# Antibody substitutions at the surface of a ribosomal-protein-alanine N-acetyltransferase

The target was a Eubacteriales protein annotated as a ribosomal-protein-alanine N-acetyltransferase, possibly a single domain of it. Its site spanned strands, adjoining loops and a helix, and the binder was an antibody Fv. All structures and binding effects described here were computed, and none was measured.

Target sequence: MRVYKDKKLTKVVCNNCGKNIKVNNSTIEEGVFFADYKWGYFSKKDGREDTFDLCEKCYDEITEKFLYKINTKNYTELL

Starting antibody: VH: DVQLQESGPSLVKPSQTLSLTCSVTGDSGTSFRLSWIRKFPGNRLEYMGYVYYEDDKYYNPSLKSRISITRDTSKNQYYLDLNSVTTEDTATYYCANTPYGYWGQGTLVTVSA VL: DIVLTQSPATLSVTPGNSVSLSCRASQSVAILFHWYQQKSHESPRLLIKAASQRASGIPSRFSGSGSGTDFTLSINSVETEDFGMYFCQQTFDDDQTFGGGTKLEIK

Predicted complex (target, then binder):
């Protein structure tokens, strides 16, 4: 969940656990999964946009319960 | 479904350390953030602090020199230590996962000579 | 500290009538604001989270509204089981605070 004041990001809160994600001068300084999805033409939710945030701990807990494991690719070069 | 229960002494002498345990049963997961909250005589609620994954803690500044909140993940237990208590620390102590609505039953701790 | 001021301190109502409880924050807490009920000898019970979202198992006669600094809990057609204390809470910062409470009692 994201909170803005005067169009500047002031707070990011995990939708699942309520943890405050570190934000400094409108910059997110902690790992967070941000979902932003616009439901499309074939959906019963067509024209709806959903957003939410998960801290890394909640992301791991939720995705671990998936029937199939998430696909993971590790990058060895960081530029 | 998660259940919380406080345990510890109901009577503590002034200047001693108040030590409470919160036992958590059910599927809390590893993302469980545990808070300690106390209710004074006269219905005033005070947020004491929380512990979340090992490096994420908060202590109320009014208690910061006296309070410690810790956890044992192998036992799924959480601990409150409040040092150097006075009669003003007499309250009902709750462990809770706020704002998700999981609360222990509360334990009354009286600080008296 | 973000101070939460609840009003009125006591509210007397005949069952079947509707009431509104107020909580005002000393500064904006956006929607990081929650309502609890506490009956005698019981733990607090979460009613409303994030200003307007009913918690699981809470009857539809309870509703919350507001954002920023002014928040309202509404109870339509009060039932005898609704009498007790009501507290507001903010979680906008880690220094969380509660309101002083409103006592809902039978008229």
């Amino acid at each position: 969940m994201r909170v803005y004041k005067d169009k500047k990001l002031t707070k990011v809160v995990c939708n699942n656990c309520g943890k405050n994600i570190k934000v400094n001068n409108s910059t997110i300084e902690e790992g967070v999964f941000f979902a932003d999805y616009k439901w499309g033409y074939f959906s019963k939710k067509d024209g709806r946009e959903d957003t939410f945030d998960l801290c890394e701990k909640c992301y791991d807990e939720i995705t671990e319960k998936f029937l199939y494991k998430i696909n993971t690719k590790n990058y060895t070069e960081l530029l | 479904d998660v259940q919380l229960q406080e345990s510890g002494p109901s009577l503590v002498k002034p200047s001693q350390t108040l030590s409470l345990t919160c036992s958590v049963t059910g599927d809390s997961g590893t993302s469980f953030r545990l808070s300690w909250i106390r209710k004074f005589p006269g219905n005033r609620l005070e947020y004491m602090g929380y512990v979340y994954y090992e490096d994420d803690k908060y202590y109320n500044p009014s208690l910061k020199s006296r309070i410690s909140i810790t956890r044992d993940t192998s036992k799924n237990q959480y601990y409150l230590d409040l040092n150097s208590v006075t009669t003003e620390d007499t309250a009902t102590y709750y462990c809770a996962n706020t704002p998700y609505g999981y609360w222990g039953q509360g334990t009354l701790v009286t600080v008296s000579a | 500290d973000i101070v939460l001021t609840q009003s009125p301190a006591t509210l007397s109502v005949t069952p079947g009538n509707s009431v509104s409880l107020s909580c005002r924050a000393s500064q904006s807490v956006a929607i990081l604001f929650h309502w609890y009920q506490q009956k005698s000898h019981e733990s607090p019970r979460l009613l409303i989270k994030a200003a307007s979202q009913r918690a699981s198992g809470i009857p539809s006669r309870f509703s919350g509204s507001g954002s920023g600094t002014d928040f309202t809990l509404s109870i339509n057609s009060v039932e005898t089981e609704d009498f007790g204390m009501y507290f507001c809470q903010q979680t906008f910062d880690d220094d969380q605070t509660f309101g002083g409470g409103t006592k809902l009692e039978i008229k």

Residues are numbered sequentially along each chain, without an antibody numbering scheme. Initially, the heavy chain met the target's C17–K19 loop and helical residues K57, C58 and E61, while the light chain covered target strand residues M1, V3, K11 and V13 and reached loop residue N20. Each candidate was made from, and compared with, the best design so far, called the reference.

## Heavy Y100R

Heavy Y100, in CDR-H3, had no stable contact with the target. With arginine there, predicted affinity increased, and the candidate became the reference. R100 hydrogen-bonded to both the side chain and backbone of target N16. Its long, flexible hydrogen-bond donor probably suited this polar loop, although heavy S31 stopped packing against target K57.

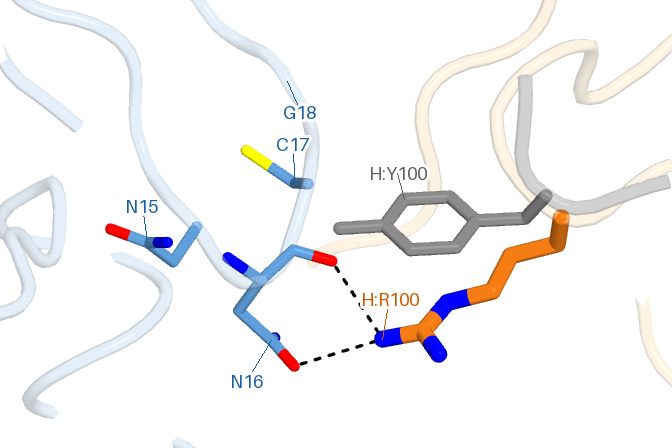
Heavy Y100R near target N15–G18, with the old side chain gray, the new one orange and target residues blue. Each close-up shows one of several predicted models, with close polar atoms joined by dashes; the text follows the consensus of the predictions, so the two can differ.

## Heavy Y53D

In CDR-H2, heavy Y53 lay against target K57. Aspartate was computed to be favorable and was retained. It formed a salt bridge with K57, suggesting that this lysine was better served by an opposite charge than by a ring.

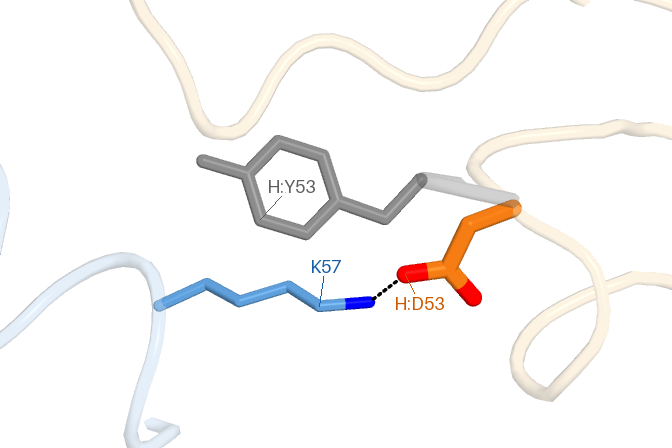
Heavy Y53D beside target K57.

## Heavy G29R, heavy P99I and light D94N

Heavy G29 (CDR-H1) grazed target E61, heavy P99 (CDR-H3) grazed target C17, and light D94 (CDR-L3) hydrogen-bonded to target N20. The candidate scored below the reference. R29 brought positive charge near target K65, N94 lost the hydrogen bond, and I99 only brushed target C17 and G18. Repulsion and the missing bond were both plausible causes.

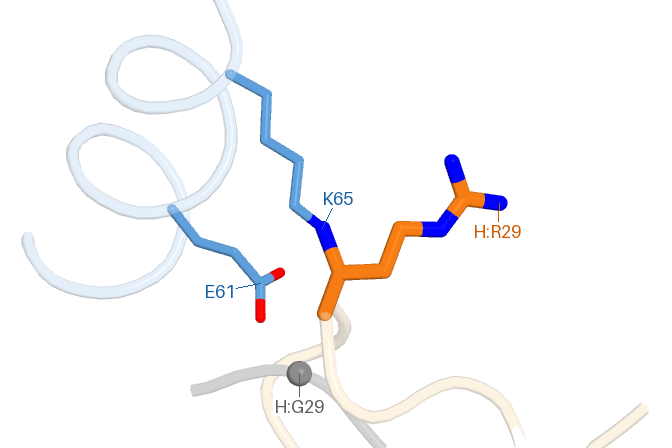
Heavy G29R with target E61 and K65.

## Heavy R33K, heavy Y52H and light L32P

Heavy R33 (CDR-H1) rested on target K19, heavy Y52 (CDR-H2) on target K57, and light L32 (CDR-L1) on target M1, K11 and V13. Predicted affinity decreased sharply, and the candidate was discarded. The complex could not be modelled with confidence, so contacts offered no explanation. Proline may have distorted CDR-L1, but its effect was not isolated.

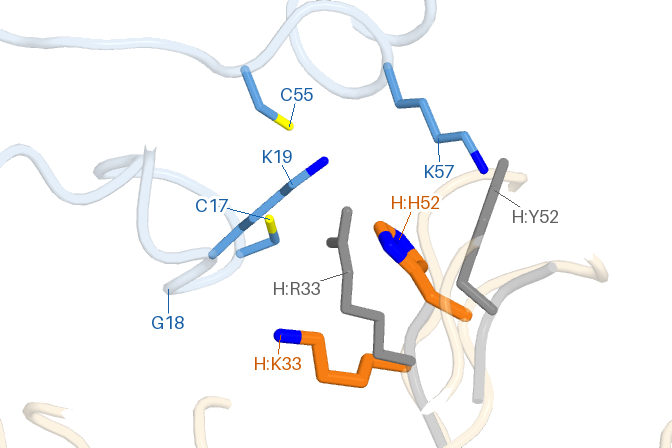
Heavy R33K and Y52H with target C17–K19, C55 and K57.

## Heavy D53Y, light A55V and light Q96L

Heavy D53 was paired with target K57, whereas light A55 (CDR-L2) and Q96 (CDR-L3) had no lasting target contacts. Together, the substitutions were expected to hurt binding. Y53 packed on K57 without a salt bridge, heavy R33 left target K19, and neither new light-chain residue engaged the target. The lost charge pair was the likeliest cause, consistent with Y53D.

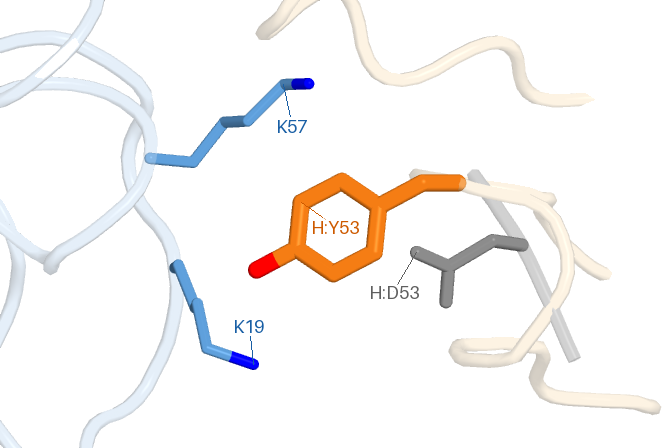
Heavy D53Y with target K19 and K57.

## Heavy D56W

Another CDR-H2 aspartate, heavy D56, formed a salt bridge with target K19. Tryptophan was computed to be unfavorable. It packed against K19, while heavy R33 lost its own contact with that lysine. Here too, aromatic surface apparently could not replace a complementary charge.

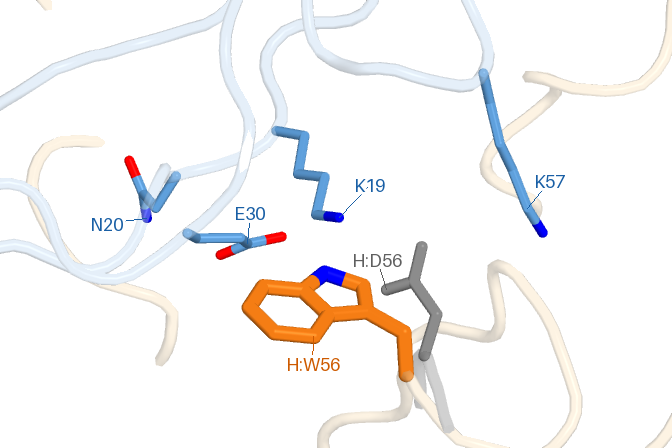
Heavy D56W with target K19, N20, E30 and K57.

## Heavy R33F, light L32R and light T91D

Heavy R33 packed against target K19, light L32 covered target M1, K11 and V13, and light T91 (CDR-L3) skimmed target N20. This combination scored far below the reference. F33 packed on target C17 and K19, and heavy T30 gained a hydrogen bond to target E61. R32 kept M1 and V13 and bonded to N20, but light D94 lost its N20 bond and D91 made no stable contact. Placing a charge against nonpolar M1 and V13 may have been costly, though the other substitutions could have contributed.

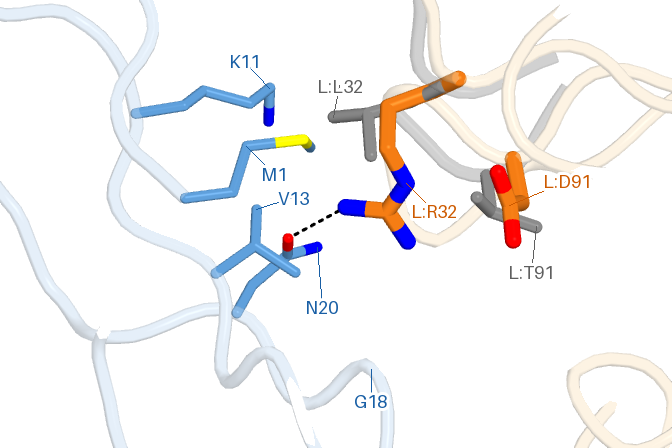
Light L32R and T91D with target M1, K11, V13, G18 and N20.

## Heavy D53F

Phenylalanine replaced heavy D53, the salt-bridge partner of target K57. Predicted affinity decreased. Like tyrosine, F53 could pack against the lysine but could not balance its charge, which supported a preference for an acid over a ring.

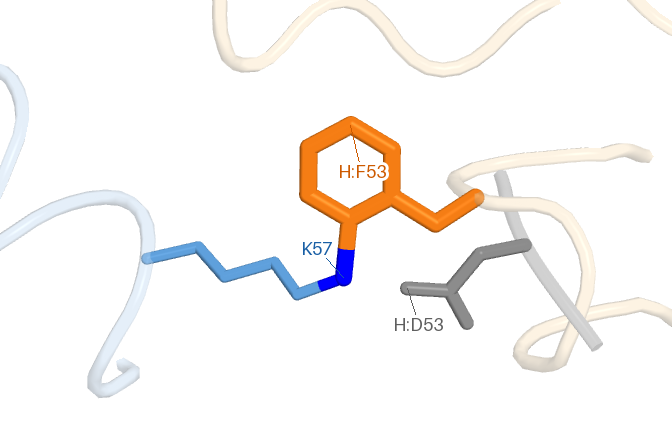
Heavy D53F beside target K57.

## Heavy T30I

Heavy T30, in CDR-H1, hydrogen-bonded to target E61 through its backbone. Isoleucine scored about level with the reference and was not adopted. The bond survived, as backbone bonds can when a side chain changes, and light T91 gained a backbone bond to target N20 without evident benefit.

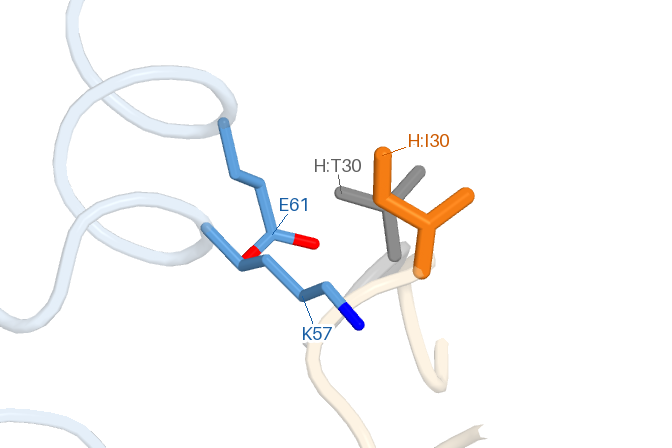
Heavy T30I with target K57 and E61.

## Heavy S31Y and heavy R100Y

Heavy S31 (CDR-H1) packed on target K57 and C58 and hydrogen-bonded to E61, while heavy R100 bonded to target N16. The pair was computed to be unfavorable. Y31 kept C58 and a backbone bond to E61 but lost K57. Y100 packed on target N16 and C17 and bonded to their backbones, yet missed the N16 side chain. Given the first candidate, removing arginine probably contributed.

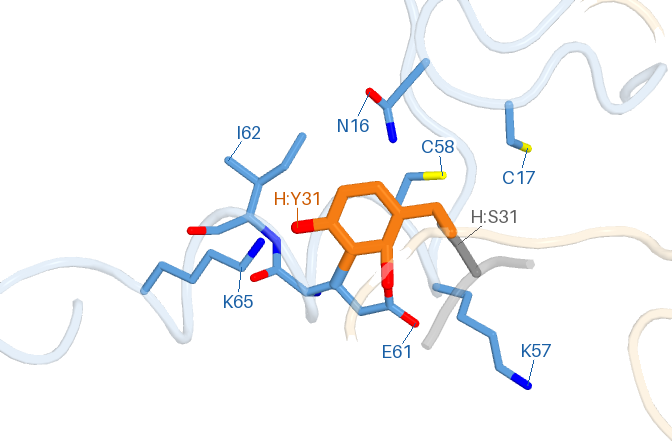
Heavy S31Y with target N16, C17, K57, C58, E61, I62 and K65.

## Heavy R33I and light F92W

Heavy R33 lay against target K19, and light F92 (CDR-L3) packed on target K11 and bonded to it through the backbone. The candidate scored above the reference and replaced it. I33 kept the K19 packing without a positive charge, while W92 preserved the K11 contacts and extended to target V3 and T10. Heavy T30 gained a hydrogen bond to target E61 and heavy Y52 a backbone bond to target K57, although heavy D56 now sat near the like-charged target E30. Reduced repulsion at K19, wider strand coverage or both could explain the gain.

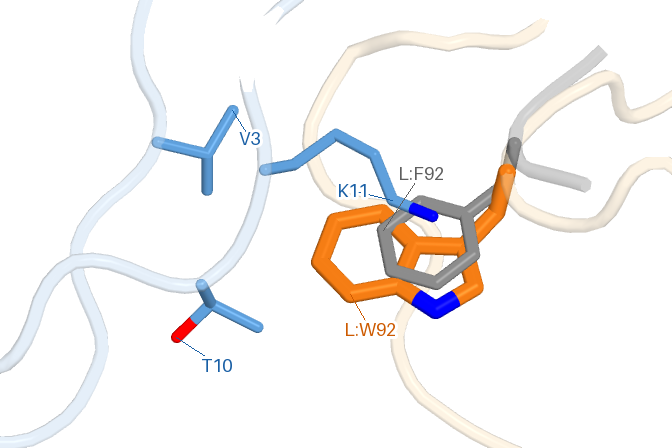
Light F92W with target V3, T10 and K11.

## Heavy S31T, heavy D53G and heavy D56E

Heavy S31 contacted target K57 and E61, while heavy D53 and D56 paired with target K57 and K19, respectively. Predicted affinity was essentially unchanged, and the reference stood. G53 hardly reached K57, but the longer E56 bridged both lysines, perhaps compensating. T31 packed on target K57, C58 and E61. Heavy Y52 traded its K57 backbone bond for packing on target C17 and C55, and light W92 lost target T10.

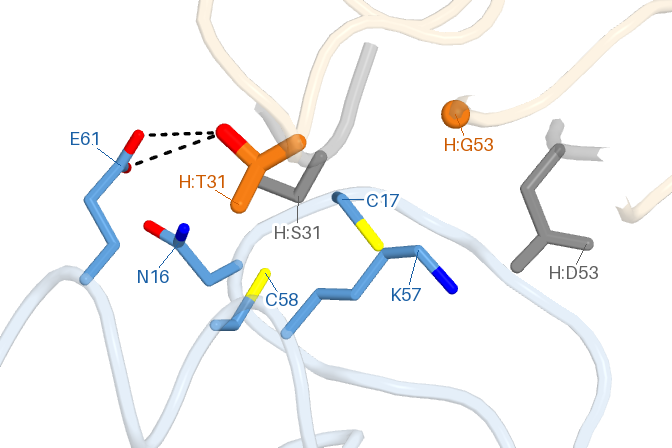
Heavy S31T and D53G with target N16, C17, K57, C58 and E61.

## Light T91N

Light T91 made only glancing contact with target N20. Asparagine was expected to hurt binding. Its own contact was equally marginal, but neighboring light W92 lost target T10, so the cost may have arisen indirectly through the shape of CDR-L3.

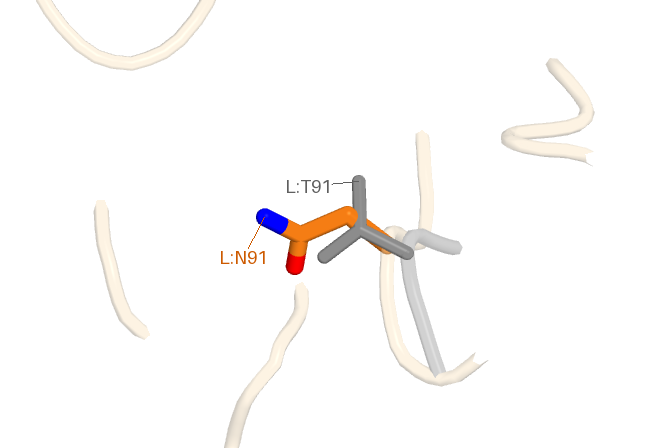
Light T91N, with no target residue near enough to be drawn.

## Light I31T

In CDR-L1, light I31 packed against target M1. Threonine was computed to be neutral and was not kept. The smaller residue scarcely reached M1, implying that this contact contributed little.

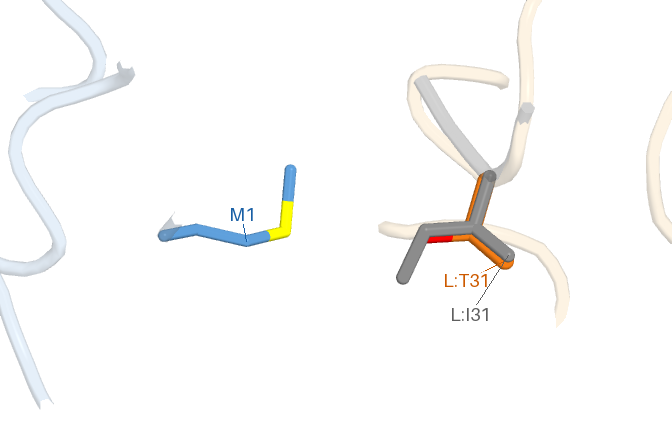
Light I31T beside target M1.

## Light L32F

In this reference, light L32 covered target M1 and V13. Phenylalanine scored below it. The ring additionally reached target V3 and K11, but light W92 lost target T10. Broader contact was evidently not enough, and leucine may simply have fitted the space better.

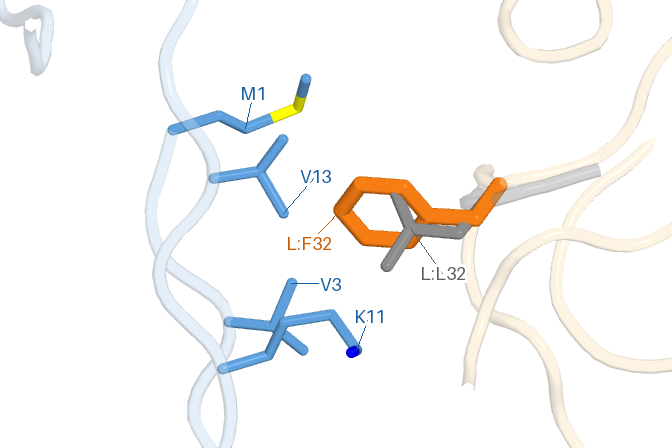
Light L32F with target M1, V3, K11 and V13.

## Heavy S31A, heavy Y52F and light Q96Y

Heavy S31 packed on target K57 and hydrogen-bonded to E61, heavy Y52 lay against target K19 and K57, and light Q96 had no persistent target contact. Predicted affinity increased, giving a new reference. A31 kept the backbone bond to E61 and packed on target C17, K57 and C58, and F52 also reached C17. Y96 only brushed target G18 and N20, but light T91 and W92 gained backbone bonds to N20, and heavy Y50 met K19. Removing the hydroxyls may have allowed closer packing, or Y96 may have supported CDR-L3; their contributions were not separated.

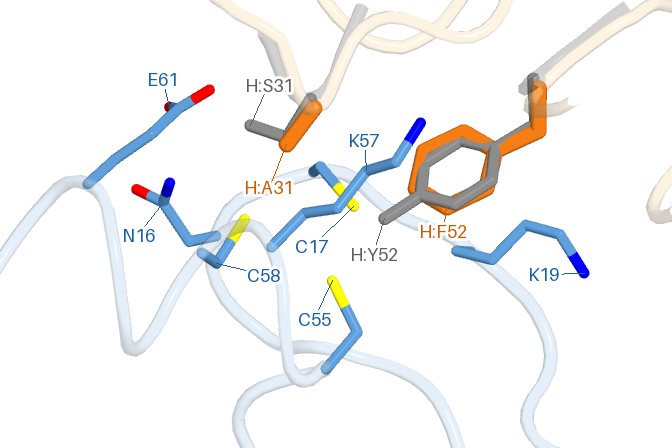
Heavy S31A and Y52F with target N16, C17, K19, C55, K57, C58 and E61.

## Light W92Q and light Y96T

Light W92 packed on target V3 and K11 and made backbone bonds to K11 and N20, while light Y96 skirted target G18 and N20. Replacing both was computed to be unfavorable. Q92 retained only the K11 bond, and T96 had no stable contact. Heavy A31, heavy Y50 and light A30 lost packing on target C58, K19 and V3, respectively, though heavy I33 and P99 gained target G18. The rings had probably supported the wider interface.

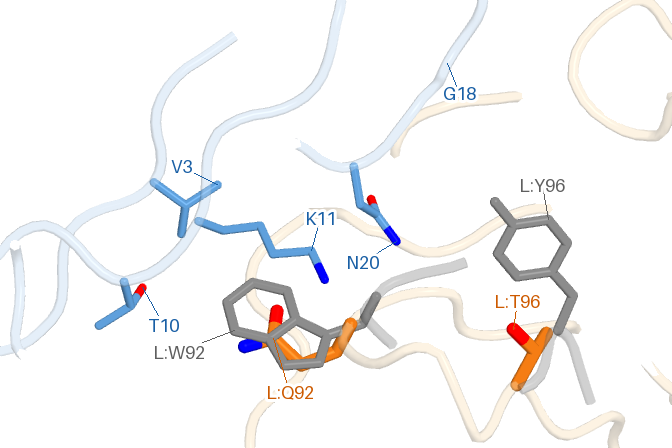
Light W92Q and Y96T with target V3, T10, K11, G18 and N20.

## The final design and the target's preferences

The best design carried heavy S31A, R33I, Y52F, Y53D and Y100R with light F92W and Q96Y. Its predicted affinity was far above that of the starting antibody, and its interface was modelled with confidence.

Final antibody: VH: DVQLQESGPSLVKPSQTLSLTCSVTGDSGTAFILSWIRKFPGNRLEYMGYVFDEDDKYYNPSLKSRISITRDTSKNQYYLDLNSVTTEDTATYYCANTPRGYWGQGTLVTVSA VL: DIVLTQSPATLSVTPGNSVSLSCRASQSVAILFHWYQQKSHESPRLLIKAASQRASGIPSRFSGSGSGTDFTLSINSVETEDFGMYFCQQTWDDDYTFGGGTKLEIK

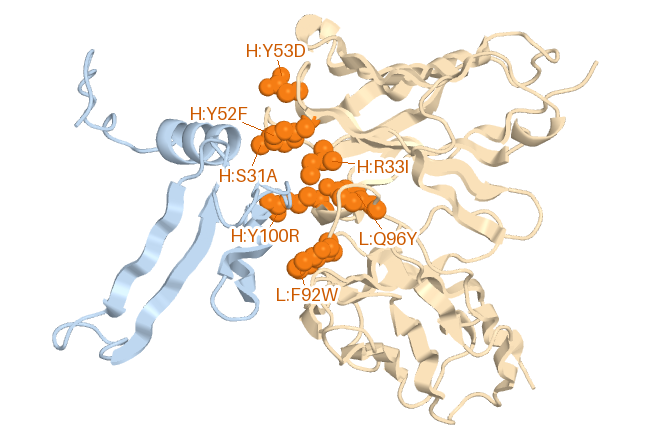
The final complex, with the target pale blue, the antibody pale orange and side chains that differ from the start shown as orange spheres.

The predictions favored acids facing target K57 and K19, supplied by heavy D53 and D56, and arginine at heavy 100 facing target N16. Between these polar contacts, they favored nonpolar packing by heavy A31, I33 and F52 on target C17, K19, K57 and C58, with the heavy 30–31 backbone bonding to target E61. On the light chain, the preferred arrangement placed leucine at 32 and tryptophan at 92 over the target strands, with T91, W92 and D94 bonding to target N20 and Y96 nearby. The support for heavy A31, I33 and F52 and light W92 and Y96 came only from combined substitutions, while heavy 30 and light 31 each tolerated a replacement.

The predictions argued against aromatic residues at heavy 53 or 56, phenylalanine at light 32 and asparagine at light 91. Less certainly, they disfavored proline or arginine at light 32, loss of the light D94 hydrogen bond, and positive charge near target K65.